Nanobody substitutions against an ArsR family transcriptional regulator

The target was an ArsR family transcriptional regulator from the Terrabacteria group, possibly a single domain of it: MELTEDIQKVSQLYKVLSDPTRLRILLILQRGELNVTAIAEELSMEQSAVSHQLKLLRQNRVVKSQREGKTIFYSLDDDHVIDILTQTFKHISHH

The starting nanobody, numbered sequentially along its chain, was: EVQLQESGGGLVQAGGSLRLSCAASGRTSSSLFMGWFRQAPGKEREFVAEISWSGSLTYYADSVKGRFTISRDNAKNTVYLQMNSLKPEDTAVYYCAADSIRTFEYDYWGQGTQVTVSS

Folding the sequences together gives this model.
Amino acid sequence: MELTEDIQKVSQLYKVLSDPTRLRILLILQRGELNVTAIAEELSMEQSAVSHQLKLLRQNRVVKSQREGKTIFYSLDDDHVIDILTQTFKHISHH
Amino acid sequence: EVQLQESGGGLVQAGGSLRLSCAASGRTSSSLFMGWFRQAPGKEREFVAEISWSGSLTYYADSVKGRFTISRDNAKNTVYLQMNSLKPEDTAVYYCAADSIRTFEYDYWGQGTQVTVSS
């Protein structure tokens, strides 16, 4: 049952990462933390749409948030997220 | 393949200004960031500034914050570095660079342009 639960968690992670918009958010966060306004401007998206995606990413522990004053900043949850993205992009570039 | 060509380097007195340009050609759509690095004689190459594809995200080394401004003109595929309040310690060869979405590293480099700041 422990292995089955881990497979389900990994499956859920891949589902979260499969969306092109969420991938674009993660790519720009690799440089450091950003607030919703900065992310929305970089991606030419509505702030509400970005906030929705960030909530999903945080609920799945792909990103984390920190309040600094009146602003919430988002960053990648840990270096493993970066590693997954890096290996995936390297994989598709060899084909 | 991406090719980068710097221009605008030269000799300037301390306190002066220079504007560097970096024209990009080739397959530039695979880059998330373009940036400037510099290398002084006997020192390691160091980060100066970078700018995102849209131009909305900029990052600077602490040593140049408030004095240097990075910008870009996507219609011309050109990135600029406005260098104000120049100091002798800014003397270096300045390199334009672009990252690759495939490696998340700065894989493309120009040949460099010399900036010399005299006291």

All structures and all effects on binding described here were computed, not measured.

1. The first mutant of the starting design was p.Ser52Arg/p.Arg102Leu/p.Phe104Tyr. In the binder's CDR2, Ser52 had hydrogen-bonded to target Glu42. In CDR3, Arg102 had rested on target Ser93, and Phe104 on target Leu27, Gln30, Leu85 and Thr86. Predicted binding was much weaker, and the starting design remained the reference. The mutant could not be placed reliably on the target. A long arginine may not fit where a serine had served, but the three substitutions could not be separated.

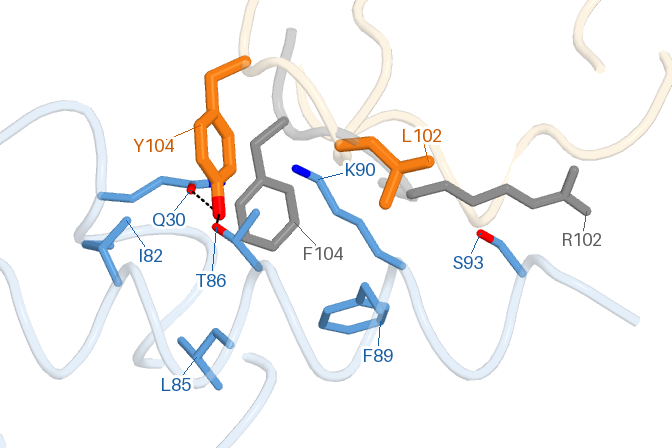
Binder substitutions p.Phe104Tyr and p.Arg102Leu, with old side chains in gray, new ones in orange and target residues, including Gln30, Thr86 and Ser93, in blue. These views use one predicted model apiece and draw its polar contacts as dashes; some don't hold up in repeat predictions, and the text doesn't count them.

2. Next, p.Phe104Met replaced only the CDR3 ring that lay against target Leu27, Gln30, Leu85 and Thr86. Computed binding went up, and this mutant became the reference. Met104 kept Leu27, Leu85 and Thr86, gave up Gln30 and reached Phe89. A flexible, unbranched side chain probably adapted to this largely nonpolar helical surface better than a rigid ring.

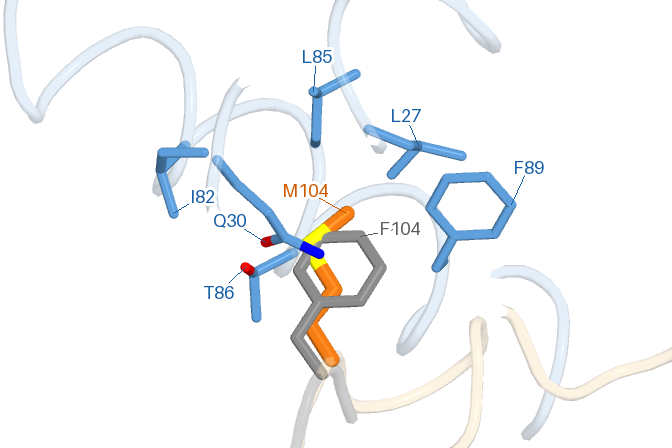
Binder p.Phe104Met with target Leu27, Leu85, Thr86 and Phe89.

3. In p.Trp53Tyr/p.Ile101Gly/p.Met104Phe, the CDR2 residue Trp53 had only grazed target Glu42, whereas Ile101 and Met104 of CDR3 had both leaned on target Leu27 and Phe89. The calculation strongly disfavored the mutant. No dependable binding mode emerged. Removing the isoleucine side chain while undoing the previous gain plausibly weakened the nonpolar patch from two sides.

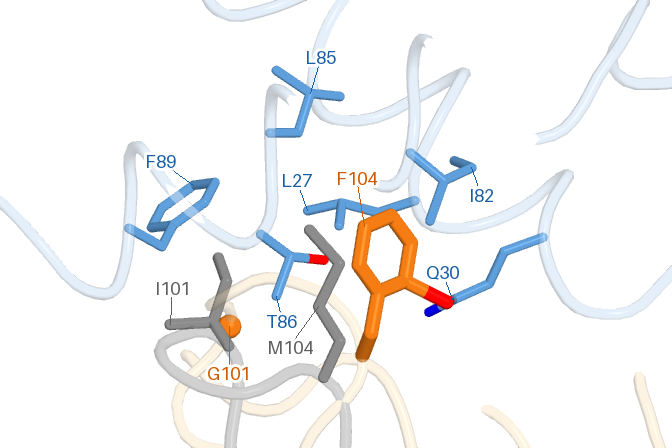
Binder p.Met104Phe and p.Ile101Gly with target Leu27, Thr86 and Phe89.

4. The pair p.Tyr59Trp/p.Asp99Tyr changed two neighbors of target Arg31: Tyr59 of CDR2 had packed against it, and Asp99 of CDR3 had formed a salt bridge with it. The mutant outperformed the reference in silico and replaced it. Both new rings lay against Arg31, and Tyr99 also hydrogen-bonded to target Gln30. Binder Ser54 gained a backbone hydrogen bond to target Glu42, while Met104 lost target Leu85. Aromatic faces suit arginine's flat, charged end, which may have more than repaid the lost salt bridge.

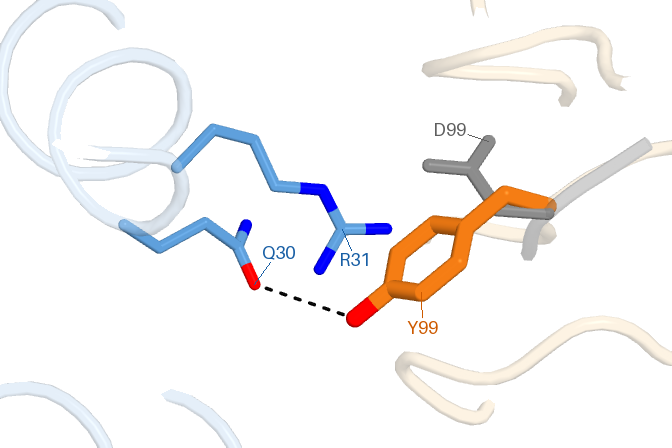
Binder p.Asp99Tyr with target Gln30 and Arg31.

5. The mutant p.Ser31Thr/p.Trp53Phe/p.Thr103Ser altered the margins of all three loops. Binder Ser31 in CDR1 had made no lasting contact, Trp53 had brushed target Glu42, and Thr103 in CDR3 had brushed target Lys90. The combination was predicted to be beneficial and became the reference. Thr31 still had no stable partner, Ser103 lightly touched target Thr86 and Lys90, and Phe53 made a backbone hydrogen bond to Glu42. The smaller ring may have let CDR2 settle, although its contribution was not isolated.

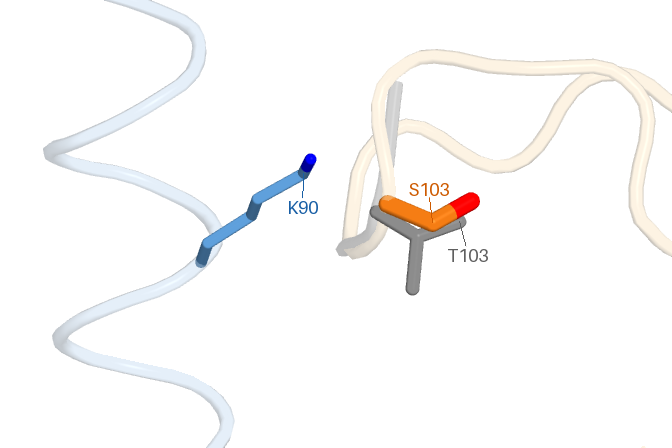
Binder p.Thr103Ser with target Lys90.

6. With p.Leu32Asn, an amide replaced the CDR1 leucine that had sat against target Leu27. Computed binding fell sharply. Asn32 made only glancing contact with target Leu27 and Gln30, and binder Phe33 came away from Gln30. Asparagine is close to leucine in size, so the likely cost was putting a polar group against a hydrocarbon surface.

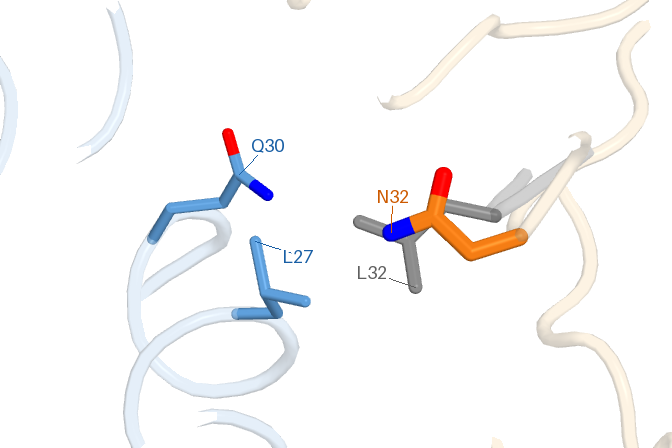
Binder p.Leu32Asn with target Leu27 and Gln30.

7. Both sites in p.Trp59Phe/p.Tyr106Arg bordered target Arg31, which Trp59 had packed against and Tyr106 of CDR3 had just touched. This mutant badly underperformed the reference in silico. Phe59 kept its contact, but Arg106 brought a positive charge close to Arg31. Binder Tyr99 lost its packing on Arg31, Phe33 left target Gln30, and Phe53 lost its backbone bond to target Glu42, although Met104 regained target Leu85. Repulsion was a plausible cause, but the smaller ring at 59 could also have contributed.

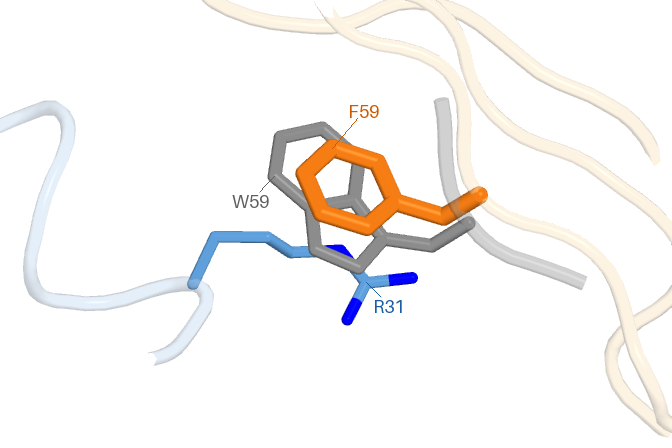
Binder p.Trp59Phe with target Arg31.

8. The reversion p.Ser103Thr restored a methyl group where the CDR3 serine had skimmed target Thr86 and Lys90. It was predicted to be neutral, and the reference kept Ser103. Threonine made the same light contacts. This suggested that the gain in mutant 5 had come from binder position 31, position 53 or both.

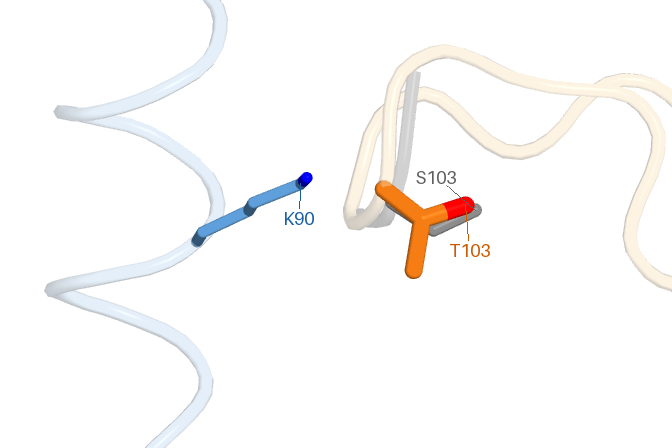
Binder p.Ser103Thr with target Lys90.

9. In CDR1, p.Phe33Met exchanged the ring that had covered target Gln30 and Arg31. Predicted binding was weaker. Met33 retained Arg31 alone. Binder Tyr99 also stopped packing on Arg31, and at target Glu42 the Phe53 backbone bond and the Ser54 packing disappeared. The exchange that had helped at 104 thus did not transfer, perhaps because a broad, rigid ring here also braced the neighboring loops.

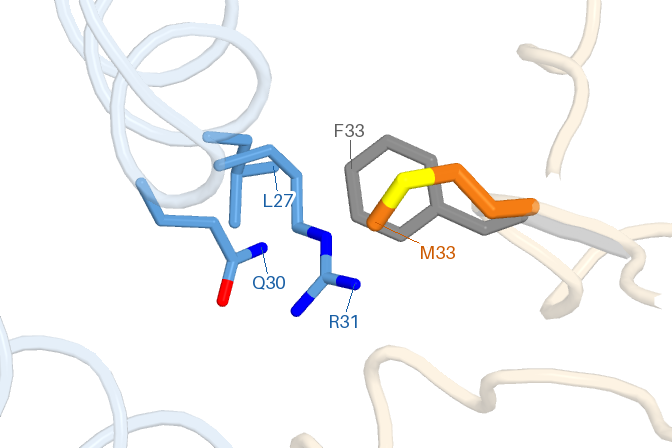
Binder p.Phe33Met with target Leu27, Gln30 and Arg31.

10. The CDR2 pair p.Phe53Leu/p.Ser54Asp faced target Glu42. Both old residues had made backbone hydrogen bonds to it, and Ser54 had added packing and a side-chain hydrogen bond. The pair was predicted to be strongly deleterious. The backbone bonds survived, and binder Ser56 even gained one, but Asp54 put a carboxylate beside Glu42. Trading a hydrogen-bond donor for a like charge was the likeliest explanation, though Leu53 was not tested alone.

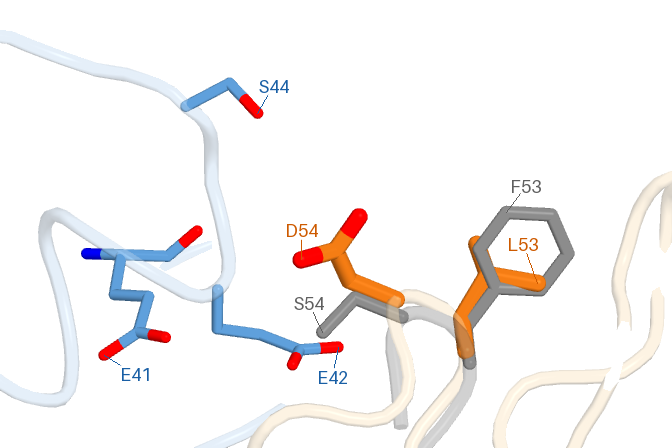
Binder p.Ser54Asp and p.Phe53Leu with target Glu41, Glu42 and Ser44.

11. The mutant p.Leu32Pro/p.Trp59Tyr/p.Met104Phe spanned the three loops. Leu32 had contacted target Leu27, Trp59 target Arg31, and Met104 target Leu27 and Thr86. Computed binding dropped steeply. Pro32 had no persistent contact, while Tyr59 stayed on Arg31 and Phe104 spread over target Leu27, Gln30, Leu85, Thr86 and Phe89. Binder Phe33 lost target Gln30, and Tyr99 its packing on Arg31. The wider footprint at 104 did not rescue the mutant, and losing Leu32 may again have been costly.

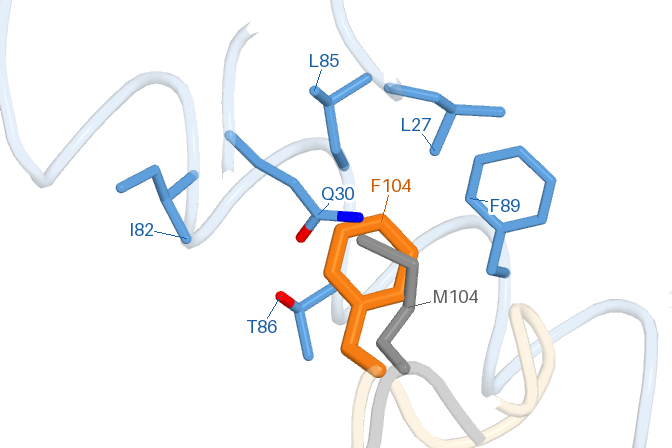
Binder p.Met104Phe with target Leu27, Gln30, Leu85, Thr86 and Phe89.

12. Within CDR3, p.Arg102Gly/p.Met104Ile replaced an arginine loosely touching target Phe89, Lys90 and Ser93, and the methionine bridging target Leu27 and Thr86. The calculation disfavored this pair by a wide margin. Gly102 only grazed Leu27, Thr86 and Phe89, and Ile104 held Thr86 without Leu27. Binder Phe33 and Tyr99 lost their packing on target Gln30 and Arg31, respectively. Branched isoleucine may have lacked methionine's reach, and glycine may have loosened the loop.

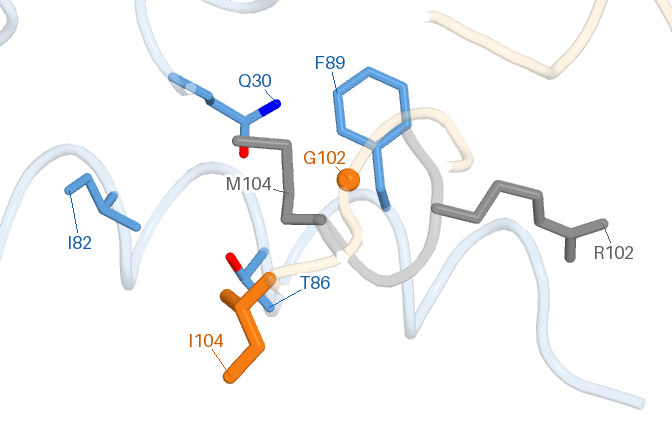
Binder p.Met104Ile and p.Arg102Gly with target Gln30, Thr86 and Phe89, the old binder laid onto the new pose.

13. The substitution p.Tyr99Asp returned the starting residue to the CDR3 site where tyrosine had hydrogen-bonded to target Gln30 and lain against Arg31. Predicted binding became far weaker. Asp99 scarcely reached Arg31 and did not recover its salt bridge, although binder Met104 regained target Leu85. This isolated the value of Tyr99 in the reference: its ring and hydrogen bond apparently mattered more than an opposite charge.

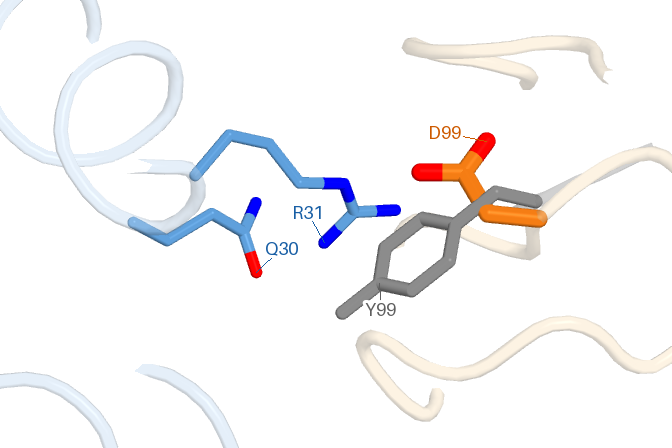
Binder p.Tyr99Asp with target Gln30 and Arg31.

14. With p.Ile101Tyr, a ring replaced the CDR3 isoleucine that had touched both target Leu27 and Phe89. The mutant underperformed in silico. Tyr101 kept Phe89 but lost Leu27. A compact aliphatic side chain probably fitted between the two better than a long, flat one with a polar tip.

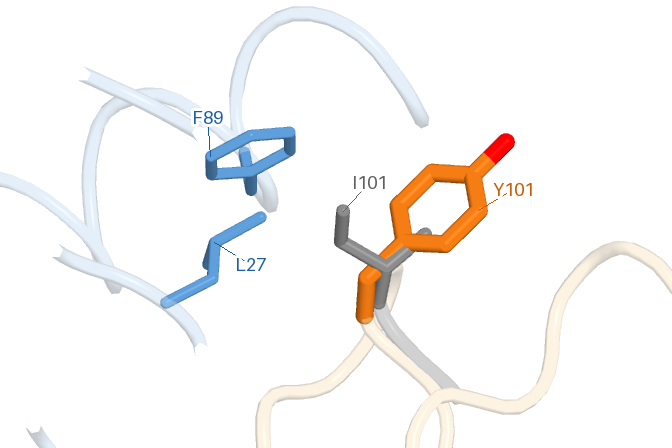
Binder p.Ile101Tyr with target Leu27 and Phe89.

15. Two aromatic residues became glutamine in p.Phe33Gln/p.Tyr106Gln. Phe33 had rested on target Gln30 and Arg31, and Tyr106 had lain at the edge of Arg31. The effect was predicted to be severely deleterious. The complex had no trustworthy pose from which to read contacts. The result was consistent with a preference for rings around Arg31, without showing which loss mattered more.

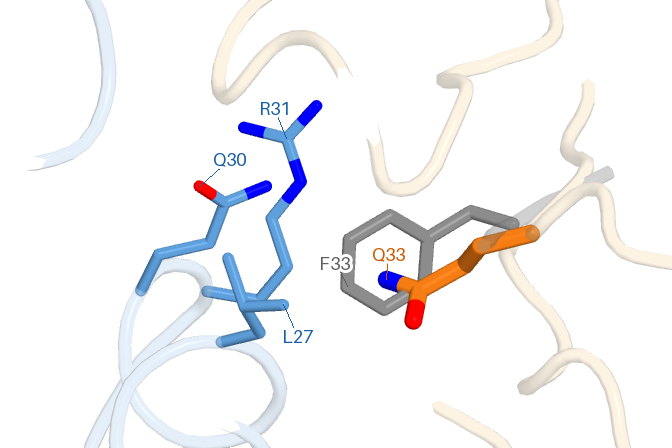
Binder p.Phe33Gln with target Leu27, Gln30 and Arg31.

16. The substitution p.Tyr99Met again removed the CDR3 tyrosine that engaged target Gln30 and Arg31. Computed binding went down a long way. Met99 touched both only faintly. Taken with the aspartate result, this suggested that neither charge nor nonpolar bulk could stand in for tyrosine's flat face and hydroxyl.

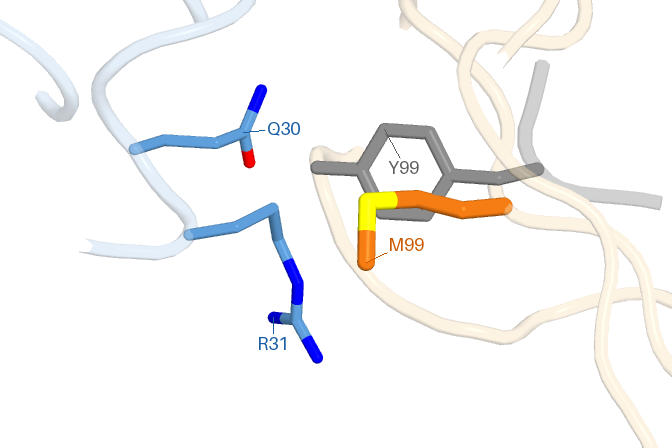
Binder p.Tyr99Met with target Gln30 and Arg31.

17. In p.Ser52Asn/p.Arg102Lys, the CDR2 serine had hydrogen-bonded to target Glu42, and the CDR3 arginine had lightly met target Phe89, Lys90 and Ser93. The mutant was heavily disfavored by the calculation. Its position on the target was too uncertain for contacts to explain the result. As in mutant 1, a larger residue at 52 may have crowded Glu42, but both mutants had also changed Arg102.

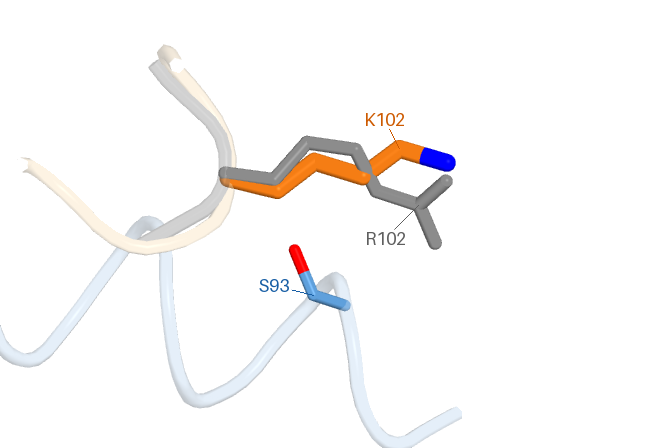
Binder p.Arg102Lys with target Ser93, the mutant laid onto the earlier design's pose.

18. The mutant p.Phe33Gly/p.Phe53Leu/p.Ser56Val changed CDR1 and CDR2. Phe33 had covered target Gln30 and Arg31, Phe53 had bonded to target Glu42 through its backbone, and Ser56 had touched target Glu41 and hydrogen-bonded to Glu42. Predicted binding was very much weaker. No credible pose was found. Glycine removed the ring and valine the hydroxyl, so two parts of the interface may have suffered together.

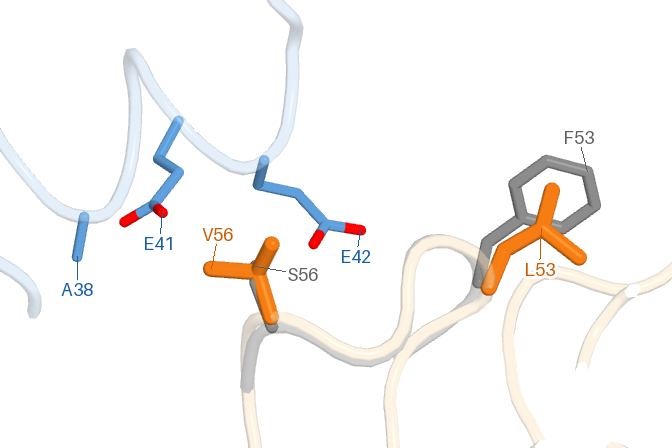
Binder p.Ser56Val and p.Phe53Leu with target Ala38, Glu41 and Glu42.

The best design was mutant 5, carrying p.Ser31Thr/p.Trp53Phe/p.Tyr59Trp/p.Asp99Tyr/p.Thr103Ser/p.Phe104Met. It far outperformed the starting design in silico, with a moderately confident predicted interface.

Its sequence was: EVQLQESGGGLVQAGGSLRLSCAASGRTSSTLFMGWFRQAPGKEREFVAEISFSGSLTWYADSVKGRFTISRDNAKNTVYLQMNSLKPEDTAVYYCAAYSIRSMEYDYWGQGTQVTVSS

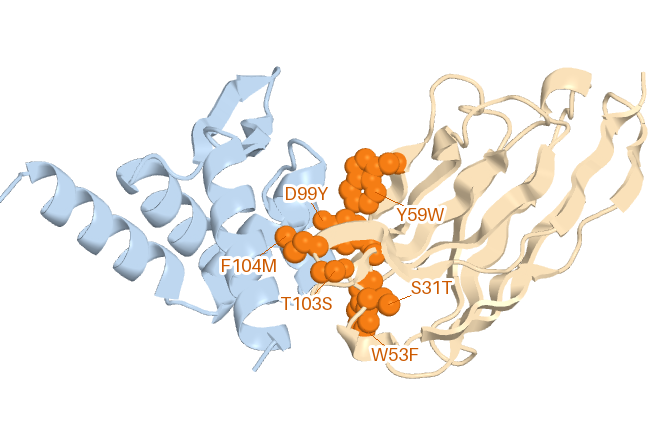
The whole final complex, with the target pale blue, the binder pale orange and side chains that differ from the start as orange spheres.

The predictions favored a binder matched to three parts of this target. Around target Gln30 and Arg31, they favored aromatic side chains, most clearly Phe33 and the hydrogen-bonding Tyr99. Binder Trp59 packed there too, though it was never varied alone, and the untested Glu50 supplied a salt bridge. On target Leu27, Thr86 and Phe89, they favored nonpolar side chains of the right shape: Leu32, Ile101 and the flexible Met104. At target Glu42, the favored design offered small hydroxyls from Ser52, Ser54 and Ser56 and backbone bonds from residues 53 and 54, with Leu57 against target Leu34. Those serines were only changed in combinations, so their individual importance was less certain. Binder position 103 accepted serine or threonine.

The calculations argued against a polar residue at binder position 32, bulky rings at 101 or 104, and removing the rings at 33 or 99. With less certainty, they also disfavored enlarging Ser52, replacing Arg102, or placing a positive charge beside target Arg31 or a negative one beside target Glu42.